User: The target is a polymerase beta nucleotidyltransferase domain-containing protein from Bacteroidota, possibly just one domain of it, and the binder is a 125-residue nanobody.

Target sequence: MTKNNFEKEKLIRYWIDRTIENYLRLIRKKYDGIEKAYLFGSYAKGKSNQDSDIDLALIFKDLDDLERFDIQVQLMLMAAQIDSRIEPHPISINDFNSGNPFVAEIQKTGIEIKYG

Starting nanobody: AVQLQASGGGFVQPGGSLRLSCAASGFTLSSYSMGWFRQAPGKEREFVSAISWSGDFTYYADSVKGRFTISRDNSKNTVYLQMNSLRAEDTATYYCAARPAGVLFFTDPSEYDYWGQGTQVTVSS

Predicted complex (target, then binder):
């Protein structure tokens, strides 16, 4: 990897990091029940390109199955206000602790974003 | 010149409190995430606390959670660490550091571009 490519990738990573923070600030104003978040997928594994989705798992303390679809839609609409590459994944804490393969992948390879 | 100035350290009894300050000069903190790290003699530097540029996200090492509170005042270009219920194991030189805004990898010292010279905290009976 050349020196110029290294500096470009570092700047891109900083912009992704700032983008994630801005999105979390926006959704935090609407949803106070998010316990924690994970960055997962290609960005978390270091296999991303500039067209890759920014996959964010959002772990809700209480996520009503009847509201899940509406919450997903609102999270996507708010993502479009920040960066359309953001792919939010609302997950209940019960499902996150369930051990299913999707959640296990997030726990294994995801980068936790602490809520304060 | 770009500088971070950490201050507020000192000697304190176990159970006591101190408030550290980290003032920036030569640049504005308003677009930076900030961290506190500490290093005791003969030990590796360890993460203590971080705060996002907006102040909306804070993080604490497990060893200080519930006892330390990080805050920022961008109008004063300063970050604070309120340390309560101090213990002997909190004895260290405390460093403040600034990094580009973000919430990822904030415990990694290599992510921080600017570092203060440190302020000594000594907790002893």
């Amino acid at each position: 990897m050349t020196k110029n490519n290294f500096e470009k990738e570092k700047l891109i990573r900083y912009w992704i990091d700032r983008t994630i923070e801005n999105y979390l600030r926006l959704i935090r104003k609407k949803y106070d029940g998010i316990e924690k978040a994970y960055l997962f997928g290609s960005y978390a594994k270091g296999k991303s390109n500039q067209d890759s989705d920014i996959d964010l798992a959002l772990i809700f303390k209480d996520l009503d199955d009847l509201e899940r679809f509406d919450i997903q839609v609102q999270l996507m609409l708010m993502a479009a206000q920040i960066d359309s590459r953001i792919e939010p994944h609302p997950i209940s804490i019960n499902d996150f602790n369930s051990g299913n393969p999707f959640v296990a992948e997030i726990q294994k390879t995801g980068i936790e974003i602490k809520y304060g | 010149a770009v500088q971070l100035q950490a201050s507020g350290g000192g000697f304190v009894q176990p159970g006591g409190s101190l408030r550290l300050s980290c003032a920036a000069s030569g640049f504005t903190l308003s677009s930076y995430s900030m961290g506190w790290f500490r290093q005791a003699p003969g030990k590796e530097r360890e993460f203590v606390s971080a705060i996002s540029w907006s102040g909306d996200f804070t993080y604490y090492a497990d060893s200080v959670k519930g006892r330390f509170t990080i805050s920022r005042d961008n109008s004063k270009n300063t970050v604070y660490l309120q340390m309560n219920s101090l213990r002997a194991e909190d004895t260290a030189t405390y460093y403040c550091a600034a990094r580009p805004a973000g919430v990822l990898f904030f415990t990694d010292p290599s992510e921080y571009d600017y570092w203060g010279q440190g302020t000594q905290v000594t907790v002893s009976s």

Where do they meet?

Expert: The site combines a helical stretch of the target, including Tyr14, Asp17, Arg18, Glu21, Leu24, Arg25 and Arg28, with a loop running from Ile111 to Gly116. The nanobody reaches it mainly through its CDR2 and CDR3 loops. Numbering is sequential along each chain and follows no antibody scheme. All the structures and binding changes here are computational predictions, not experimental observations.

User: Does the binder edit Val103Ile tighten or loosen the modelled complex?

Expert: It tightens the modelled complex, and this mutant becomes the best design so far. In CDR3, Ile103 keeps valine's backbone hydrogen bond to target Asp17 and its packing against Glu21, but rests on Ile20 in place of Ile113. The extra carbon may fill this hydrophobic spot better. Other contacts shift too: binder Ser31 and Trp53 now reach target Arg18, and binder Ser54 gains a hydrogen bond to target Glu21 as binder Gly102 loses one.

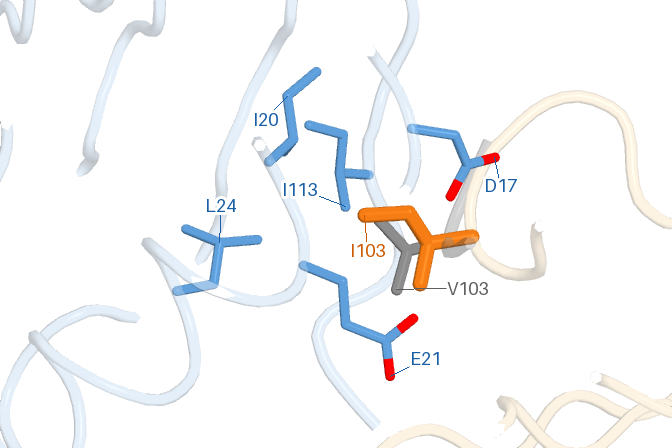
Val103Ile, with the old side chain gray, the new one orange, and target Asp17, Ile20, Glu21, Leu24 and Ile113 blue. Throughout, dashed lines are the polar contacts of just the one model drawn; the text follows the consensus of the predictions, so the two can differ.

User: Is Arg99His good or bad for binding?

Expert: Bad, by the prediction, so it is dropped. Arg99 in CDR3 forms a salt bridge with target Asp17, whereas histidine lies against target Tyr14. Shorter and mostly uncharged, it probably cannot make up for the lost charge pair.

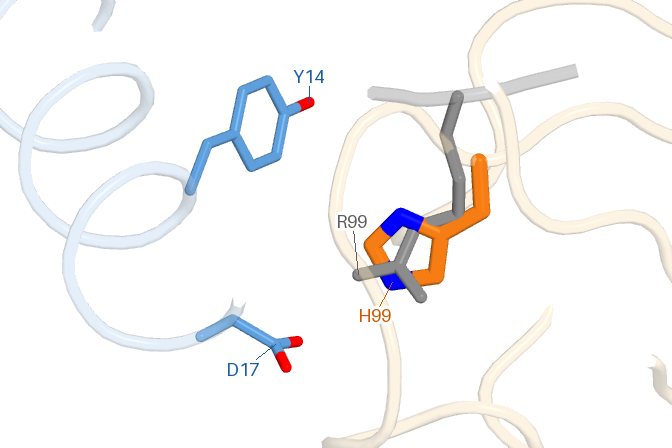
Arg99His beside target Tyr14 and Asp17.

User: Imagine a mutant differing from the best design so far only by Gly102Tyr. How would its affinity compare?

Expert: Its predicted affinity is far lower, so glycine stays. Gly102 in CDR3 makes a backbone hydrogen bond to target Asp17. The mutant cannot be placed reliably on the target, so its contacts are unknown. The loop may need glycine's flexibility or lack room for a ring.

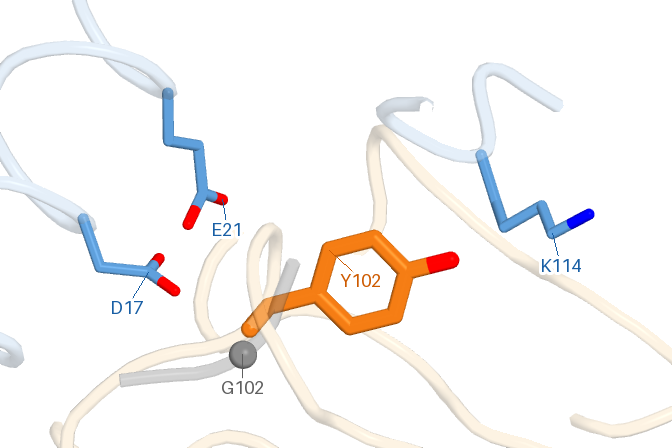
Gly102Tyr with target Asp17, Glu21 and Lys114.

User: How does Ser31Trp compare with the best design so far?

Expert: It matches it closely in predicted affinity and is not adopted. Either residue at this CDR1 position makes a backbone hydrogen bond to target Arg18, which may be why the side chain matters little.

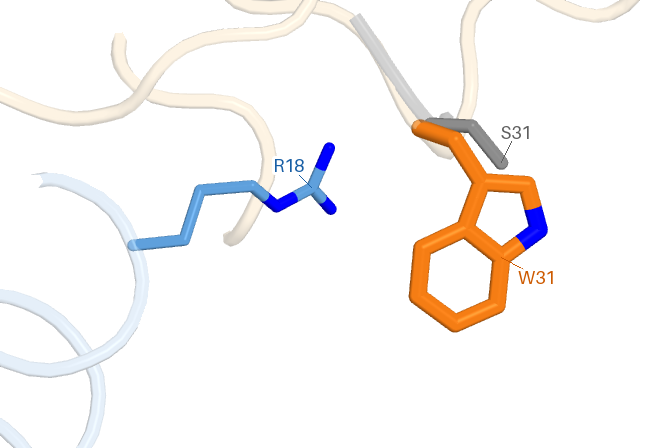
Ser31Trp next to target Arg18.

User: Is the complex tighter or looser with Ser54Glu?

Expert: Neither; modelled binding is about the same, and serine stays. Ser54 in CDR2 hydrogen-bonds to target Glu21 and leans on Arg25. Glutamate forms a salt bridge with that arginine, but binder positions 52 and 54 both lose their hydrogen bonds to target Glu21. The gains and losses plausibly cancel.

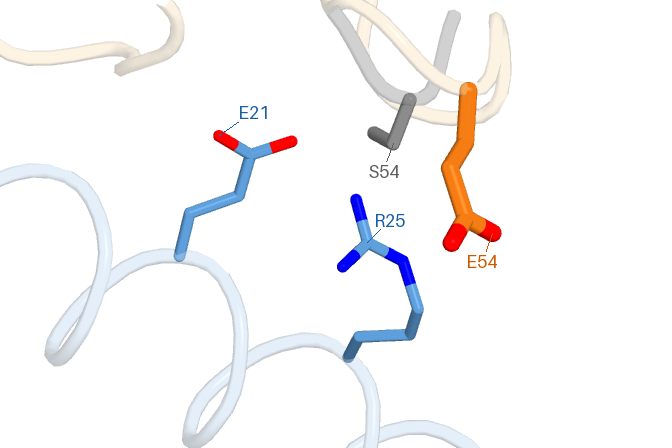
Ser54Glu with target Glu21 and Arg25.

User: Good or bad for binding: Phe57Tyr?

Expert: Very bad in the prediction, and it is not kept. Phe57 in CDR2 lies against target Glu21, Leu24 and Arg28, while the mutant has no dependable binding geometry. Tyrosine adds only a hydroxyl, which suggests a snug spot, formed by leucine and the carbon stems of charged residues, that does not readily accept a polar group.

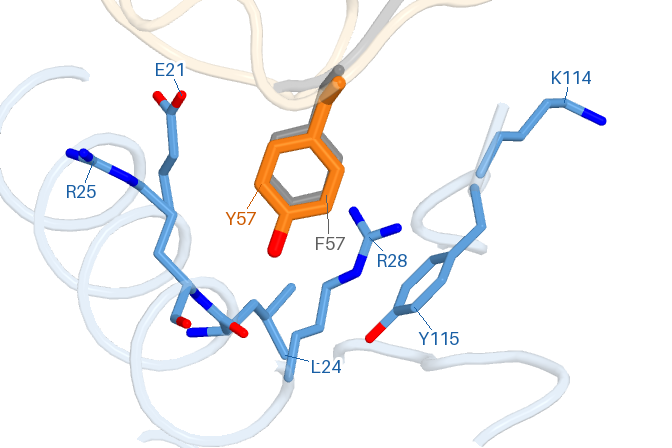
Phe57Tyr among target Glu21, Leu24, Arg25 and Arg28.

User: Suppose Ser54Asn, Tyr59Trp and Gly102Ile are made together. How would affinity compare?

Expert: It is predicted to be far lower, so none is kept. The original residues hydrogen-bond to target Glu21, Lys114 and Asp17, respectively, and the mutant's placement is too uncertain to say what survives. Losing binder Gly102 is a suspect, given the tyrosine result, but the effects cannot be separated.

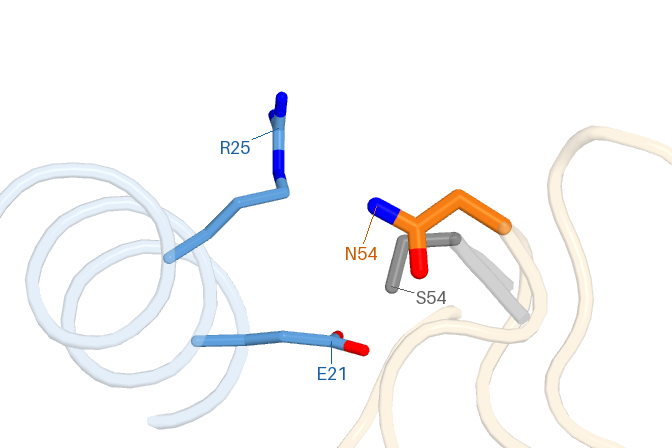
Ser54Asn near target Glu21 and Arg25.

User: I would like to know how Tyr59Arg compares with the best design so far.

Expert: It falls short in predicted affinity, so tyrosine remains. Tyr59 in CDR2 rests against target Lys114 and hydrogen-bonds to its backbone. Arginine gives up both interactions and only grazes target Glu112. A positive side chain is probably a poorer neighbour for lysine than an aromatic ring is.

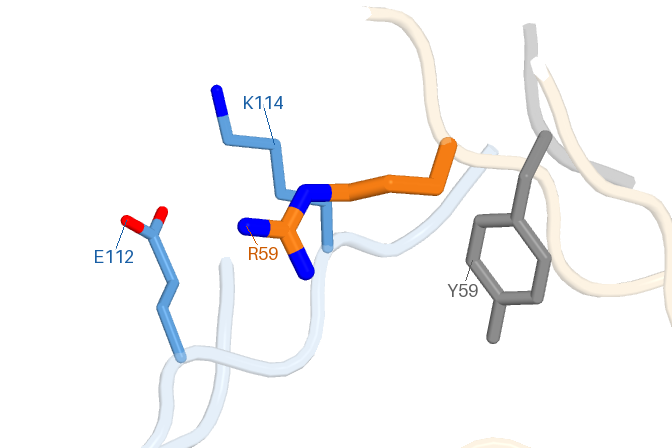
Tyr59Arg with target Glu112 and Lys114.

User: Does Ser54Asp tighten or loosen the complex?

Expert: It greatly loosens the modelled complex and is discarded. Serine contacts target Glu21 and Arg25, but no trustworthy arrangement emerges with aspartate. Since glutamate is tolerated here, charge alone is not the explanation. Perhaps the shorter aspartate holds its charge too near target Glu21, while glutamate can reach out to Arg25.

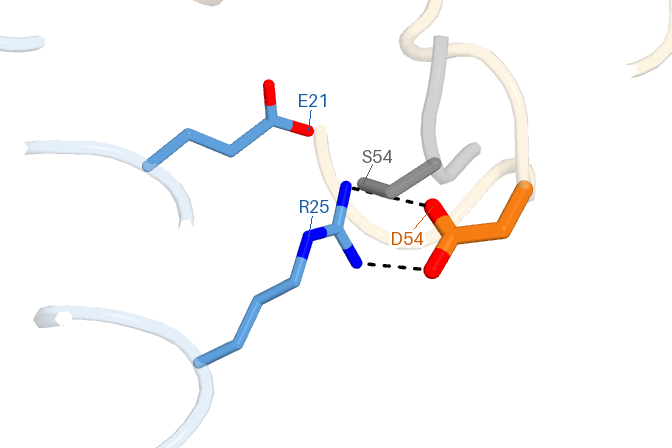
Ser54Asp alongside target Glu21 and Arg25.

User: Are Ser54Pro, Gly102Arg and Ile103Met together good or bad for binding?

Expert: Very bad, as computed, and all are dropped. The original residues touch target Asp17, Ile20, Glu21 and Arg25 along the helix; the new contacts cannot be read with confidence. Proline may constrain CDR2 and arginine may crowd CDR3, but no single edit can be blamed.

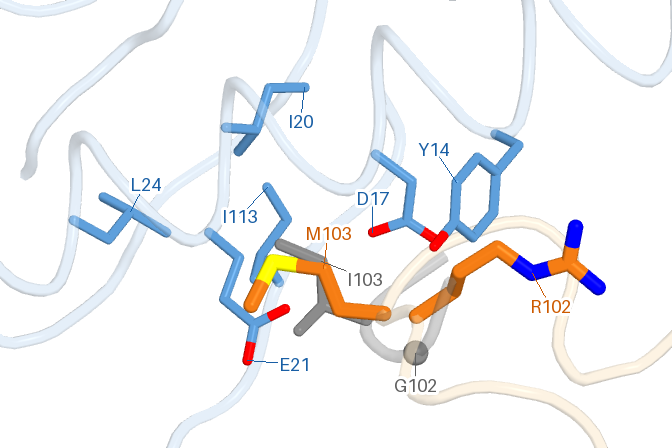
Ile103Met and Gly102Arg with target Tyr14, Asp17, Ile20 and Glu21.

User: Imagine changing only Ser52Phe. What happens to affinity?

Expert: Predicted affinity is far lower, so serine stays. Ser52 in CDR2 hydrogen-bonds to target Glu21, and the mutant finds no convincing fit. Ser54Glu loses that same bond at little net cost, so the ring's bulk may be the larger problem.

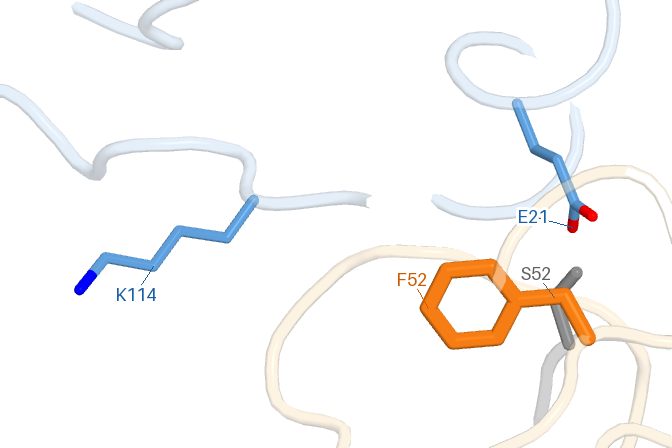
Ser52Phe beside target Glu21 and Lys114.

User: How does a mutant with Ser52Gly, Ala101Val and Ile103Asn measure up?

Expert: It falls far short of the best design so far in predicted affinity and is set aside. Before the edits, binder Ser52 bonds to target Glu21, binder Ala101 in CDR3 sits against target Tyr14 and Asp17, and binder Ile103 covers target Ile20. The new interface is unresolved. Putting polar asparagine at a hydrophobic contact is one possible cause among several.

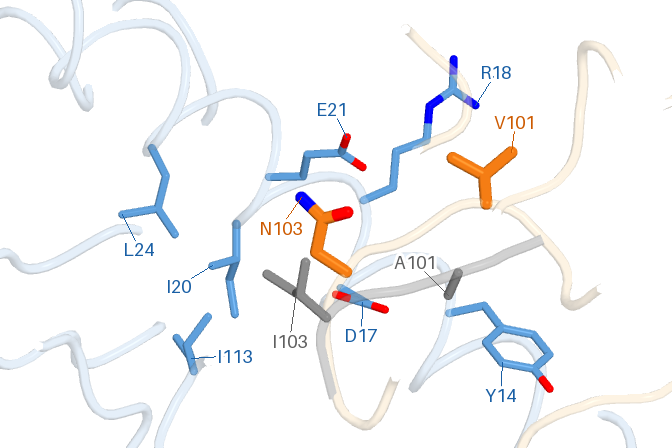
Ile103Asn and Ala101Val with target Tyr14, Asp17, Ile20 and Glu21.

User: Do Phe57Tyr, Ala101Glu and Phe106Leu together tighten or loosen the complex?

Expert: They loosen the modelled complex greatly, and none carries forward. Binder Glu101 trades alanine's packing for a salt bridge with target Arg18. However, binder Tyr57 only skims the surface that phenylalanine packs against, and Leu106 in CDR3 loses that position's faint contact with target Lys114. Phe57Tyr is very damaging alone, so it could account for the result.

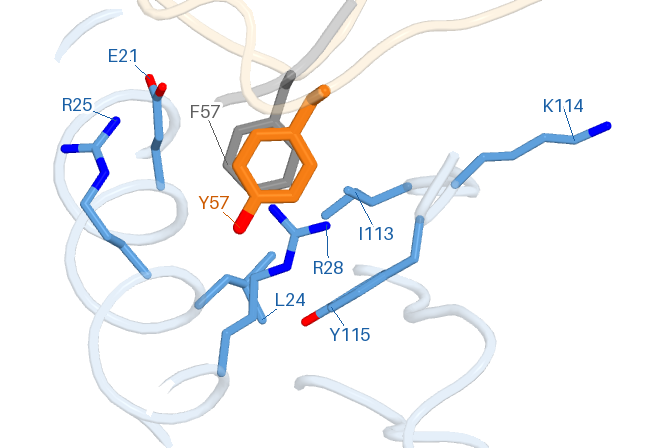
Phe57Tyr with target Glu21, Leu24, Arg25, Arg28, Ile113 and Lys114.

User: Good or bad for binding: Ser52Lys, Trp53Val and Asp56Met?

Expert: Very bad, according to the prediction, so CDR2 stays as it is. Binder Ser52 and Trp53 hydrogen-bond to target Glu21, and binder Asp56 forms a salt bridge with target Arg25. The mutant has no reliable placement. Disrupting this polar network may be costly, though each edit's share is unknown.

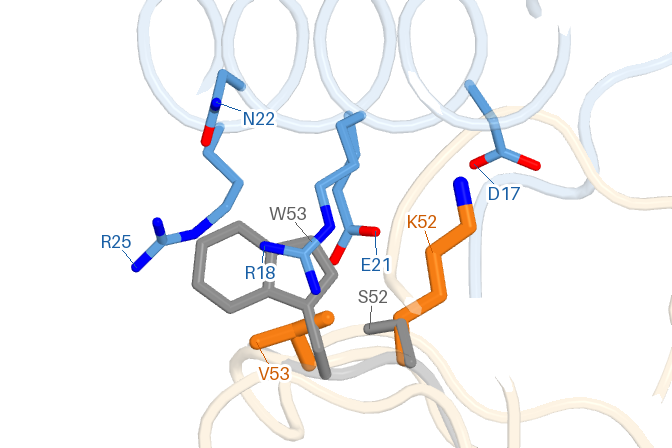
Trp53Val and Ser52Lys, laid onto the earlier design's pose, near target Arg18, Glu21 and Arg25.

User: Picture the best design so far with just Phe106Trp added. How would its affinity compare?

Expert: Its predicted affinity is higher, making it the best design so far, with Val103Ile retained. Phe106 in CDR3 only brushes target Lys114. Tryptophan packs against both Lys114 and Tyr115 and hydrogen-bonds to the lysine's backbone. Its larger ring and NH donor, which phenylalanine lacks, probably suit this target loop. Elsewhere, binder Phe57 gains packing with target Arg25 and Tyr115, and binder Ser54 switches its hydrogen bond from target Glu21 to Arg25.

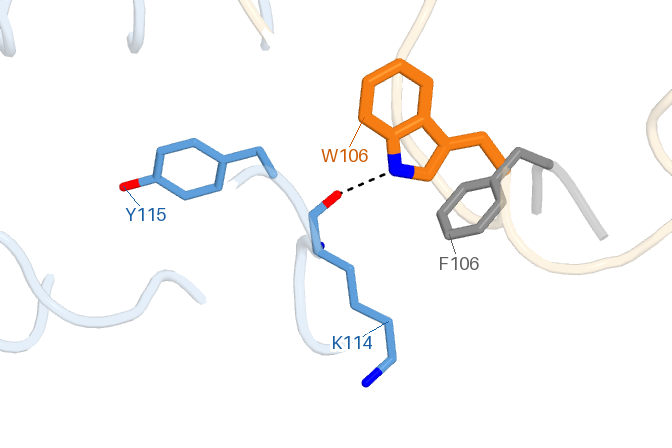
Phe106Trp beside target Lys114 and Tyr115.

User: How does a mutant with Phe57Asp, Thr58Phe and Trp106Asp compare with that design?

Expert: It falls far short in predicted affinity and is dropped. Binder Phe57 and Trp106 supply aromatic packing, and Thr58 in CDR2 pairs backbone to backbone with target Gly116. The mutant's contacts are uncertain, but replacing both rings with small charged groups probably removes much of that packing.

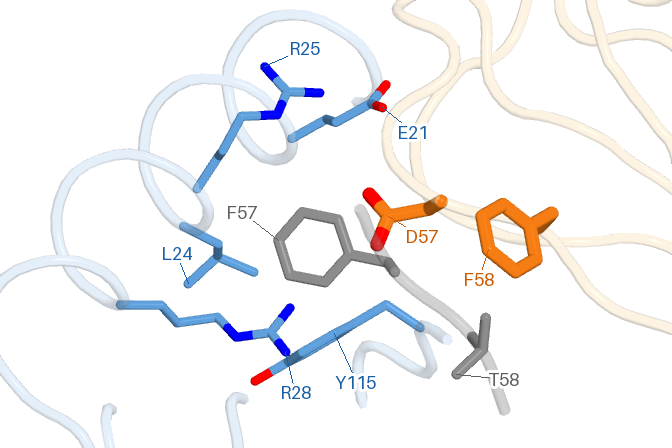
Phe57Asp and Thr58Phe with target Glu21, Leu24, Arg25, Arg28 and Tyr115.

User: Is the complex tighter or looser with Ser54Met, Tyr59Arg and Gly102Val?

Expert: Much looser in the model, so none is adopted. Binder Ser54 bonds to target Arg25, binder Tyr59 lies on target Lys114 and Tyr115, and binder Gly102 lightly touches the helix. No credible arrangement shows what replaces these contacts. The earlier single edits at positions 59 and 102 make both plausible contributors.

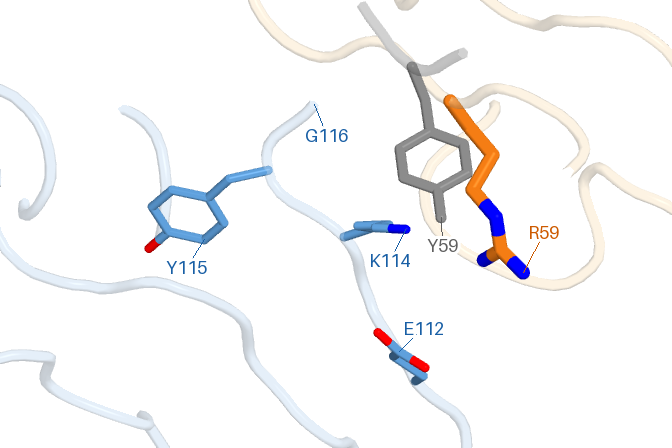
Tyr59Arg near target Glu112, Lys114, Tyr115 and Gly116.

User: Are Met34Ala, Trp53Ser and Pro100Arg together good or bad for binding?

Expert: Good, by the prediction, and this mutant becomes the best design so far. In CDR3, Arg100 keeps proline's packing against target Tyr14 and adds a salt bridge to Asp17. In CDR2, Ser53 gives up tryptophan's hydrogen bond to target Glu21 and only grazes Arg18. Position 34 in CDR1 has no consistent target contact either way. The new salt bridge is an appealing explanation, but no mutant isolates it.

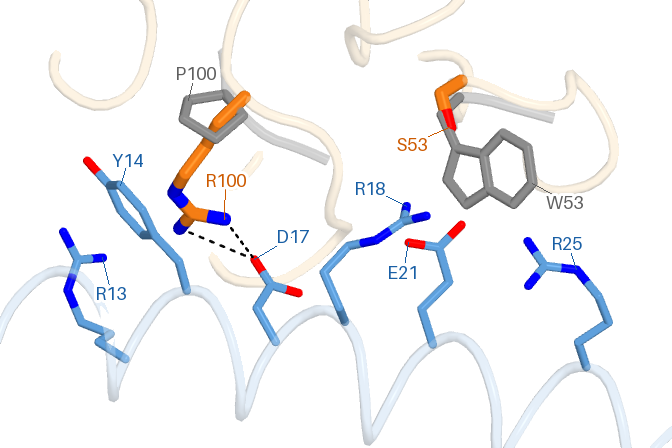
Pro100Arg and Trp53Ser with target Tyr14, Asp17, Arg18 and Glu21.

User: Which design is best overall?

Expert: The one carrying Met34Ala, Trp53Ser, Pro100Arg, Val103Ile and Phe106Trp. It is predicted to bind far better than the starting nanobody, and its interface is modelled with confidence.

Final sequence: AVQLQASGGGFVQPGGSLRLSCAASGFTLSSYSAGWFRQAPGKEREFVSAISSSGDFTYYADSVKGRFTISRDNSKNTVYLQMNSLRAEDTATYYCAARRAGILFWTDPSEYDYWGQGTQVTVSS

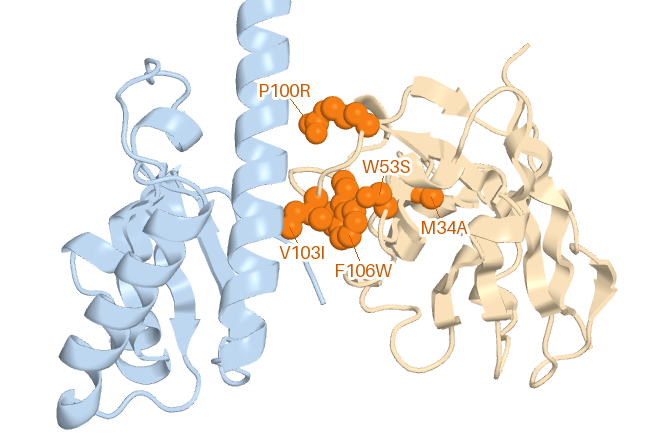
The whole final complex, with the target pale blue, the binder pale orange, and side chains that differ from the start as orange spheres.

User: What does this target want from a binder?

Expert: The predictions favor complementary charges along the target helix. Binder Arg99 and Arg100 both pair with target Asp17, although only Arg99 is supported by a single edit. Binder Asp56 pairs with target Arg25, despite lying near the like charge of Glu21.

They also favor hydrophobic packing across the helix and loop. That means isoleucine at binder position 103 and phenylalanine at 57, with tyrosine at 59 and tryptophan at 106 to engage target Lys114 and Tyr115. Binder Leu104 and Phe105 cover target isoleucines, and binder Thr58 supplies a backbone bond, but none of these is tested alone.

Small residues are favored at binder positions 52 and 102, where serine and glycine do best. Position 54 accepts serine or glutamate, and position 31 tolerates tryptophan without benefit. The predictions argue against bulky rings at 52 or 102, aspartate at 54, an added hydroxyl at 57, arginine at 59 and histidine at 99.